The target is the C-terminal domain-containing FliG flagellar motor switch protein from Bdellovibrionota, possibly just one domain of it. The site is mostly helical, with an acid-rich stretch next to a helix loaded with lysine and arginine, plus some adjoining loop residues. The binder is an antibody Fv, and its variants are ranked in turn against the running best. All structures and binding effects here are computed, not measured.

Target sequence: MLFKGGVKEAAKMLSALSISERERILGDIAKKDPRMAELLKQSLVVFEDLIFITTKMLVELLREIEIRDLALGLRVASKELRVHILESVSRSIREEIEETLNGKPRPVSEVEESVEKVMQVVRRKVERGELILSNSSETMV

Starting design: VH: EVQLVESGGGLVQPGGSLRLSCAASGFTFSSYLMNWVRQAPGKGLEWVSWITADLDKIYYADSVKGRFTISRDNAKNSLSLQMNSLRDEDTAVYYCARRSGRGYFNGMDVWGQGTTVTVSS VL: DIQMTQSPSSVSASVGDRVTITCRASQGIGNFFAWYQQKPGKAPKFLIYAASNLQSGVPSRFSGSGSGTDFTLTISSLQPEDFATYYCLQDYYLPDTFGGGTKVEIK

Predicted starting complex, target first:
């Protein structure tokens, strides 16, 4: 059941799975083929990739997701991502996000479910060319 | 009330051209991705093309690529489909459809009543 | 292109019957899946979005379920106005693709 079409097609298929299923499969692959697992991780679209989202693209994304779900993901995100998103939204949306950030603790499974709902929309928009997220690997001189 | 009204259908010979229009009302047209979908007589639905709200992206079905051009005028709340090099298999009812744009929402939630294109010798 | 295989292609049923229509995607599409109802000479009507959510104004006898590749539309008690053709749609991958349709005929 190996993925035909190489690393890019395998990454697309893994991105359609839940976070926990994807991590489990990547773990299994890493035991047998650590280089393949690393190549797949480099090709995945993940929550932290929202660091590359523009304000325009973020406005479009917010039309298709619940702000609460994004905010739950930001609770466990890098500080850099959290700052980027909060600076990119309107004041009223920022206040809504901050209300969730300062809310009561939530189970990890609830946060993972919320993140997965957001990421399914993100991956769809990337697949359809509606959203462009890129991780520069260029060497600067 | 949200409405889409297509126009511009008609009878045309193979190789001819026709321009379809879709007038939108009752919603902020410039905020929605718009689609053309067609249905040949006695057949199912076939997606034709879509265009994003800000004209940033356009996609076509392979069957029409290179012959059809989708466009929109957000100031006039109109969507258009220019159809060139028409073929017998392009005979269909053509629908204008709005992409749903509410949280975790998908699909095309508002459809016009369609306009009929007949390509016949 | 993603193939959407609908079954059955047609069904004859009596008023009050439970009707089940299925749609299978050729690869996983999450819940980016919708059902439409189309009556002769009319535009498709948006029925169910995100696989399981009823569009406003759709009677509660309609329900949808499924995710990934296998999806089901159920009419719990068929009514005369439910005579129509039903189409599924995926909109995860380009191009958007519809199923071939299921014609529901009232006896």
């Amino acid at each position: 059941m190996l993925f035909k079409g190489g690393v890019k097609e395998a990454a697309k298929m893994l991105s359609a799975l839940s976070i926990s299923e994807r991590e489990r499969i990547l773990g299994d692959i890493a035991k047998k083929d650590p280089r393949m697992a690393e190549l797949l991780k480099q090709s995945l679209v993940v929550f932290e990739d929202l660091i590359f989202i523009t304000t325009k693209m973020l406005v479009e994304l917010l039309r298709e997701i619940e702000i609460r779900d994004l905010a739950l993901g930001l609770r466990v995100a890098s500080k850099e991502l959290r700052v980027h998103i909060l600076e990119s939204v309107s004041r009223s949306i920022r206040e809504e996000i901050e209300e969730t950030l300062n809310g009561k603790p939530r189970p990890v499974s609830e946060v993972e479910e919320s993140v997965e709902k957001v990421m399914q929309v993100v991956r769809r928009k990337v697949e359809r060319g509606e959203l462009i997220l890129s991780n520069s690997s260029e060497t600067m001189v | 009330e949200v409405q889409l009204v297509e126009s511009g259908g008609g009878l045309v010979q193979p190789g001819g051209s026709l321009r379809l229009s879709c007038a939108a009302s009752g919603f902020t047209f410039s905020s929605y991705l718009m689609n053309w979908v067609r249905q040949a007589p006695g057949k199912g639905l076939e997606w034709v093309s879509w265009i994003t709200a800000d004209l940033d992206k356009i996609y076509y079905a392979d069957s029409v690529k290179g012959r059809f051009t989708i466009s929109r005028d957000n100031a006039k709340n109109s969507l258009s489909l220019q159809m060139n090099s028409l073929r017998d298999e392009d005979t269909a009812v053509y629908y204008c459809a709005r992409r749903s744009g509410r949280g975790y929402f998908n699909g095309m939630d508002v459809w016009g009543q369609g306009t009929t294109v007949t390509v016949s010798s | 292109d993603i193939q959407m295989t609908q079954s059955p292609s047609s069904v004859s049923a009596s008023v009050g019957d439970r009707v089940t229509i299925t749609c299978r995607a050729s690869q996983g599409i999450g819940n980016f899946f919708a059902w439409y109802q189309q009556k002769p000479g009319k535009a498709p009507k948006f029925l169910i979005y995100a696989a399981s959510n009823l569009q406003s104004g759709v009677p509660s006898r309609f329900s949808g379920s499924g995710s990934g590749t296998d999806f089901t539309l159920t009419i719990s008690s068929l009514q005369p106005e439910d005579f129509a053709t039903y189409y599924c749609l995926q909109d995860y991958y380009l191009p958007d693709t519809f199923g071939g349709g299921t014609k529901v005929e009232i006896k």

Numbering runs sequentially along each chain. Binder residues carry VH or VL, and residues without a prefix are the target's. In the starting model, VH Y104 lies among I65, E66, K117 and V121. VH D54 and VH D56 pair with K56, while VL D91 and VL D96 pair with R124 and R128, respectively.

## Design 1: VH S31K and VH D56N

Set against the starting design, the VH S31K plus VH D56N variant is predicted to bind far worse. Beforehand, the backbone of VH S31 in CDR-H1 hydrogen-bonds to R63, and VH D56 in CDR-H2 forms a salt bridge with K56. The variant cannot be placed reliably. Adding a positive charge near an arginine and removing a lysine's acidic partner could both hurt.

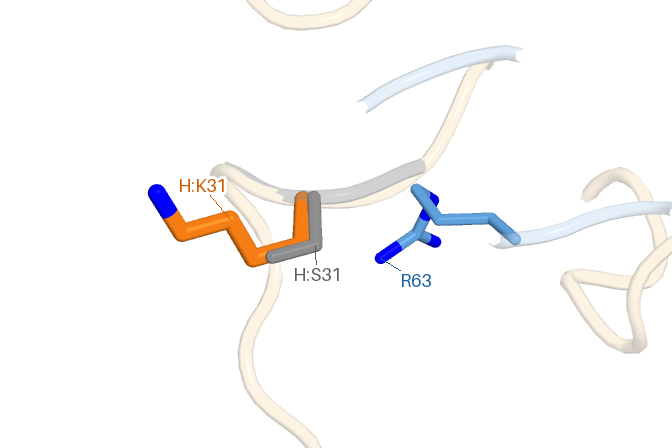
VH S31K near R63, overlaid on the earlier pose, with the old side chain gray, the new one orange and the target's residues blue. Dashes in these pictures mark polar contacts in a single prediction; the description keeps to bonds found in a majority of the models.

## Design 2: VH Y32E

After VH Y32E, the binder likely binds much more loosely. This CDR-H1 tyrosine only grazes R63, and although glutamate could in principle pair with that arginine, no dependable pose emerges. So light a contact doesn't explain the loss; the ring may support the binder's own loops.

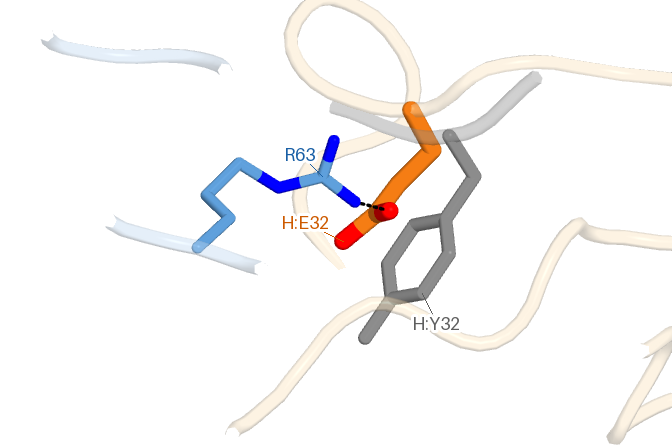
VH Y32E beside R63.

## Design 3: VH F105A

The predicted effect of VH F105A on binding is a large improvement, and this becomes the running best. Neither residue at this CDR-H3 position keeps a steady contact with the target. Elsewhere, hydrogen bonds from VH G103 to the R63 backbone and from VH Y104 to the E66 backbone disappear, and VH D54 ends up near the similarly charged E60. None of that explains a gain. Possibly the smaller side chain lets the loop settle more comfortably.

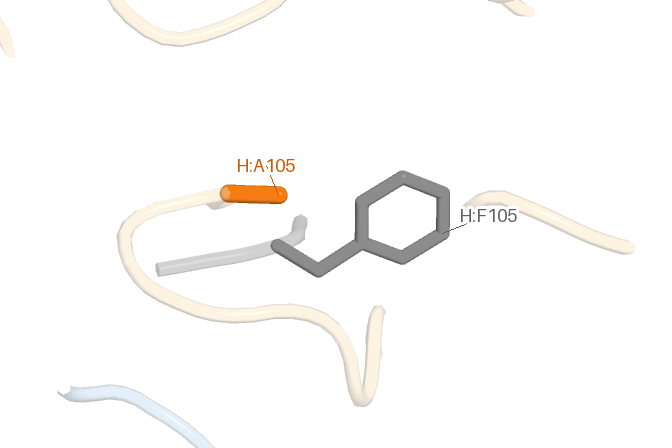
VH F105A, with no target residue near enough to draw.

## Design 4: VL F32L and VL L94N

As far as predicted binding goes, VL F32L with VL L94N is strongly detrimental. In the running best, VL F32 in CDR-L1 rests on Q120 and R124, and VL L94 in CDR-L3 on R128. The variant has no trustworthy pose. Losing a flat ring and a hydrophobic side chain may weaken packing along those long target side chains, though the effects can't be separated.

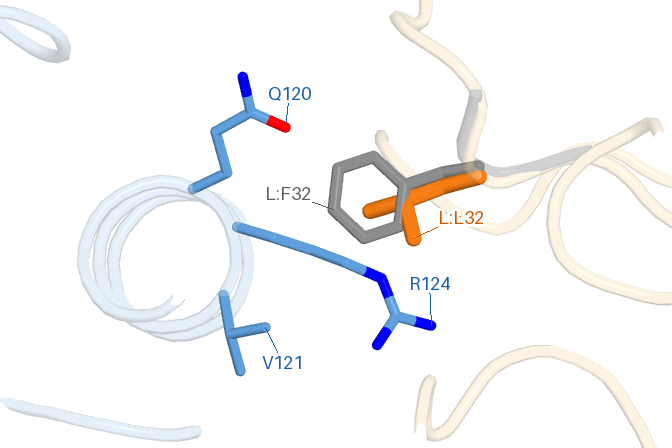
VL F32L overlaid on the earlier pose, with Q120, V121 and R124.

## Design 5: VL L94T

Against the running best, VL L94T likely ties on binding. Threonine sits against R128 as leucine does, suggesting that this contact tolerates a smaller, partly polar residue. Leucine stays.

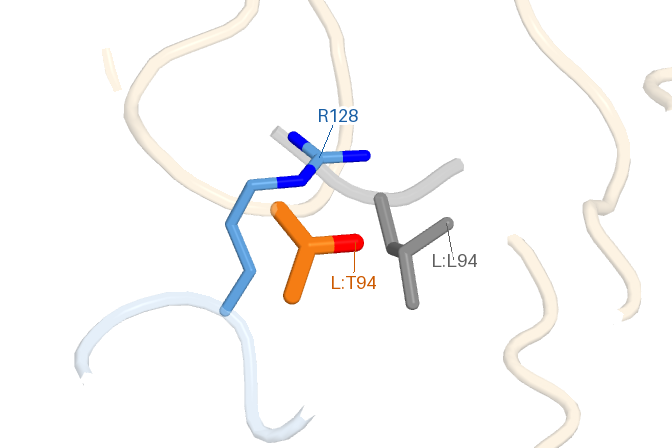
VL L94T beside R128.

## Design 6: VH G101P

VH G101P is expected to leave the binder far less able to bind. The CDR-H3 glycine only brushes R63, and the proline variant has no convincing placement. The likely issue is backbone shape, since glycine allows angles that proline forbids.

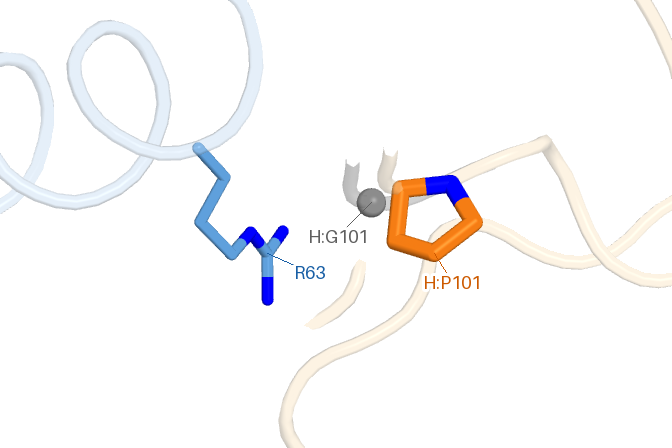
VH G101P near R63.

## Design 7: VH N106D and VL Y93H

The variant with VH N106D and VL Y93H is computed to be far inferior to the running best. VH N106 in CDR-H3 scarcely reaches R124, while VL Y93 in CDR-L3 leans on E127. An acid near R124 looks reasonable, but the new complex is too uncertain to read. Poorer packing on E127 or an awkward charge within CDR-H3 could be responsible.

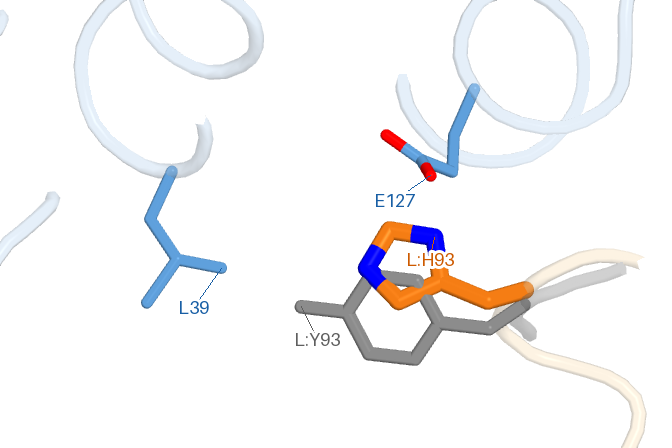
VL Y93H overlaid on the earlier pose, with L39 and E127.

## Design 8: VH T52L and VH D54P

After VH T52L and VH D54P, both in CDR-H2, binding is likely much looser. VH T52 has no lasting target contact, whereas VH D54 forms a salt bridge with K56. The variant adopts a different pose, with the leucine against I51 and E80 and the proline against F52. These contacts apparently fail to make up for the original arrangement.

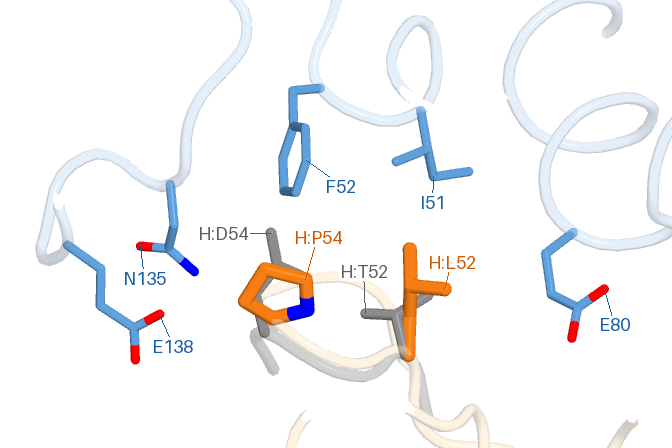
VH T52L and VH D54P with I51, F52 and E80, the old binder overlaid on the new pose.

## Design 9: VH D54Q and VL Y92S

The modelled effect of VH D54Q with VL Y92S is a large reduction in binding. Glutamine removes the charge that pairs with K56, and serine removes the CDR-L3 ring lying on R124 and E127. No reliable pose remains. Either loss might outweigh any relief of repulsion from E60.

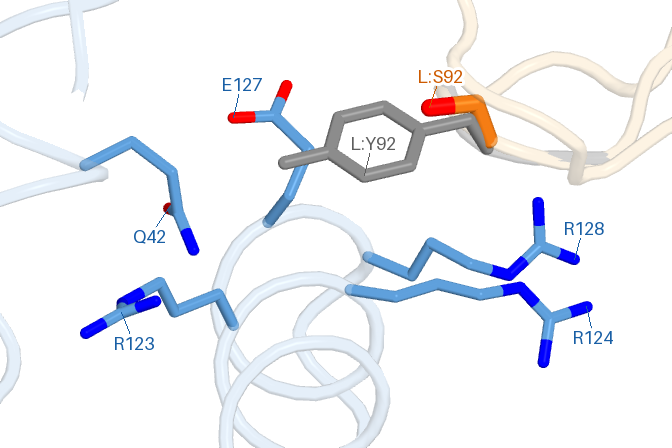
VL Y92S overlaid on the earlier pose, with R123, R124, E127 and R128.

## Design 10: VH Y104E and VL Y92A

For predicted binding, VH Y104E with VL Y92A is highly detrimental. VH Y104 in CDR-H3 nestles among I65, E66, D69, K117 and V121, hydrogen-bonding to D69 and, backbone to backbone, to E64. The variant's placement is uncertain, but glutamate would bring negative charge toward these acids, and alanine would give up the ring on R124 and E127.

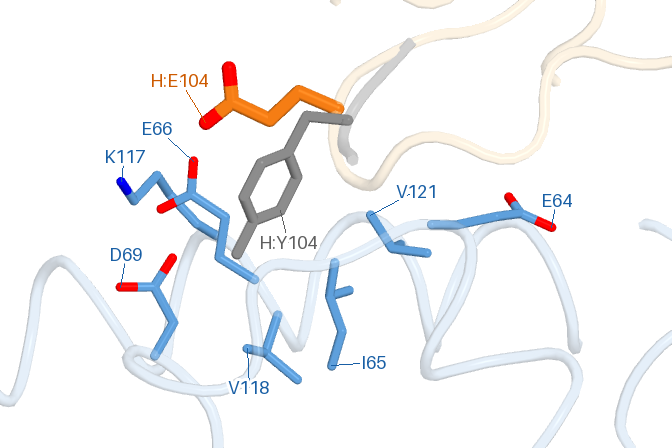
VH Y104E overlaid on the earlier pose, with E64, I65, E66, D69, K117 and V121.

## Design 11: VH Y104I and VL D91E

Against the running best, VH Y104I with VL D91E likely loses by a wide margin. Isoleucine is hydrophobic but lacks the hydroxyl to bond with D69. VL D91 in CDR-L3 forms a salt bridge with R124, and its backbone hydrogen-bonds to R124 and R128; glutamate keeps the charge but may be too long. Without a credible pose, both explanations are tentative.

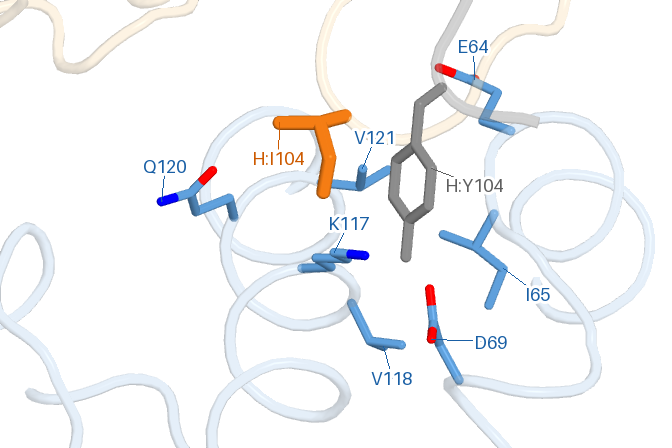
VH Y104I with E64, I65, D69, K117 and V121.

## Design 12: VH R102K and VH G103P

Together, VH R102K and VH G103P are expected to leave the binder better able to bind, and both join VH F105A in the running best. In CDR-H3, the arginine only skims R63 and E64, and the lysine skims R63. The glycine has glancing contact with R63, E64 and I65, whereas proline sits against I65 and E66. Added packing and a stiffer loop are plausible reasons, but neither substitution is tested alone.

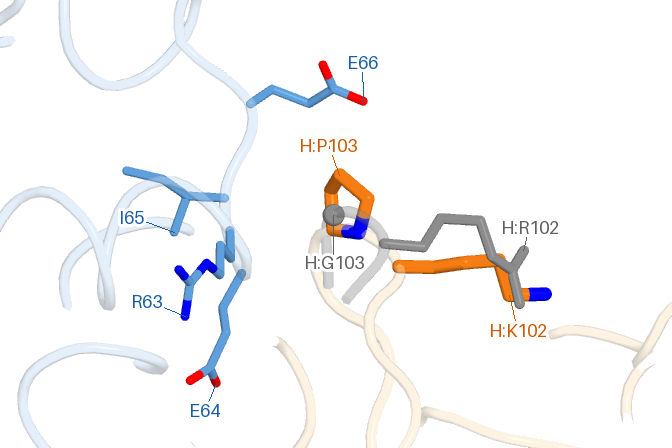
VH R102K and VH G103P with R63, E64, I65 and E66.

## Design 13: VL F33L

The VL F33L variant is about indistinguishable from the running best in predicted binding. Neither side chain at this CDR-L1 position engages the target steadily. VH D56 is no longer close to E60, with no evident benefit, and phenylalanine stays.

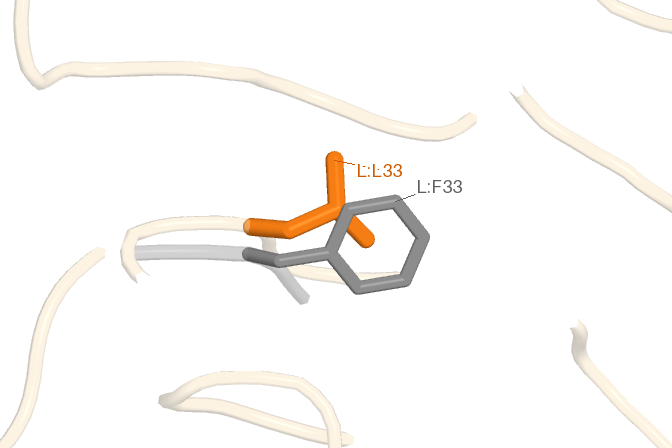
VL F33L, with no target residue close enough to show.

## Design 14: VH Y104Q and VL L94D

After VH Y104Q and VL L94D, the binder likely binds far more loosely. The tyrosine's contacts around I65 and D69 and the leucine's with R128 give way to another pose. There, glutamine meets V76, and aspartate pairs with K79 while sitting near the acidic E87. Trading two packing residues for more polar ones seems to cost the original fit.

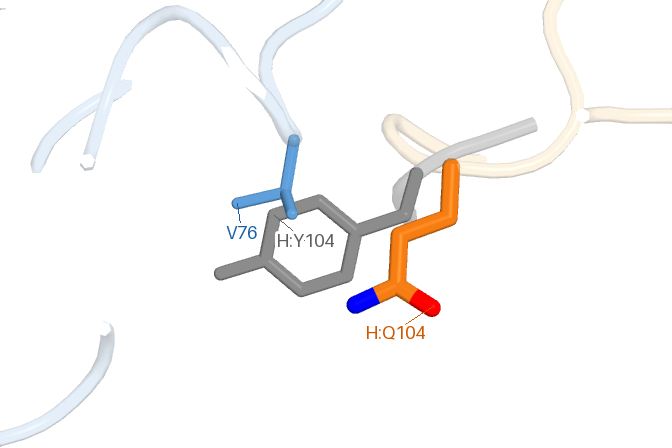
VH Y104Q with V76, the old binder overlaid on the new pose.

## The best design and what the target favors

The best overall is design 12, carrying VH R102K, VH G103P and VH F105A. It is predicted to bind far better than the start, with moderate confidence in the modelled interface.

Final design: VH: EVQLVESGGGLVQPGGSLRLSCAASGFTFSSYLMNWVRQAPGKGLEWVSWITADLDKIYYADSVKGRFTISRDNAKNSLSLQMNSLRDEDTAVYYCARRSGKPYANGMDVWGQGTTVTVSS VL: DIQMTQSPSSVSASVGDRVTITCRASQGIGNFFAWYQQKPGKAPKFLIYAASNLQSGVPSRFSGSGSGTDFTLTISSLQPEDFATYYCLQDYYLPDTFGGGTKVEIK

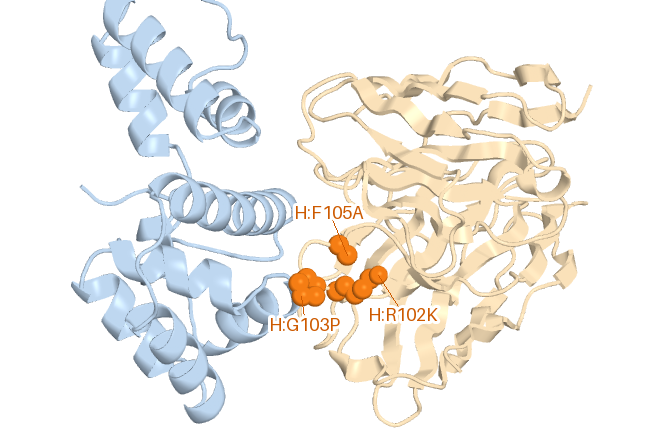
The final complex, with the target pale blue, the binder pale orange and the side chains that differ from the start as orange spheres.

The predictions favor a tyrosine at VH 104, where it can both pack between I65 and V121 and hydrogen-bond to D69. Around it, they favor a small alanine at VH 105 and the lysine-proline pair at VH 102 and VH 103.

Along the basic helix, the favored design keeps aromatic rings at VL 32, VL 92 and VL 93, and aspartates at VL 91 and VL 96 for R124 and R128. Leucine or threonine serves at VL 94. Acids at VH 54 and VH 56 meet K56, while VH W50 and VH R99 engage E130. Support for these positions comes mostly from paired substitutions or contacts alone, so their individual weights are uncertain.

The predictions argue against stripping out those rings and salt bridges, and against glutamate at VH 32 or proline at VH 101, even though the residues they replace hardly contact the target.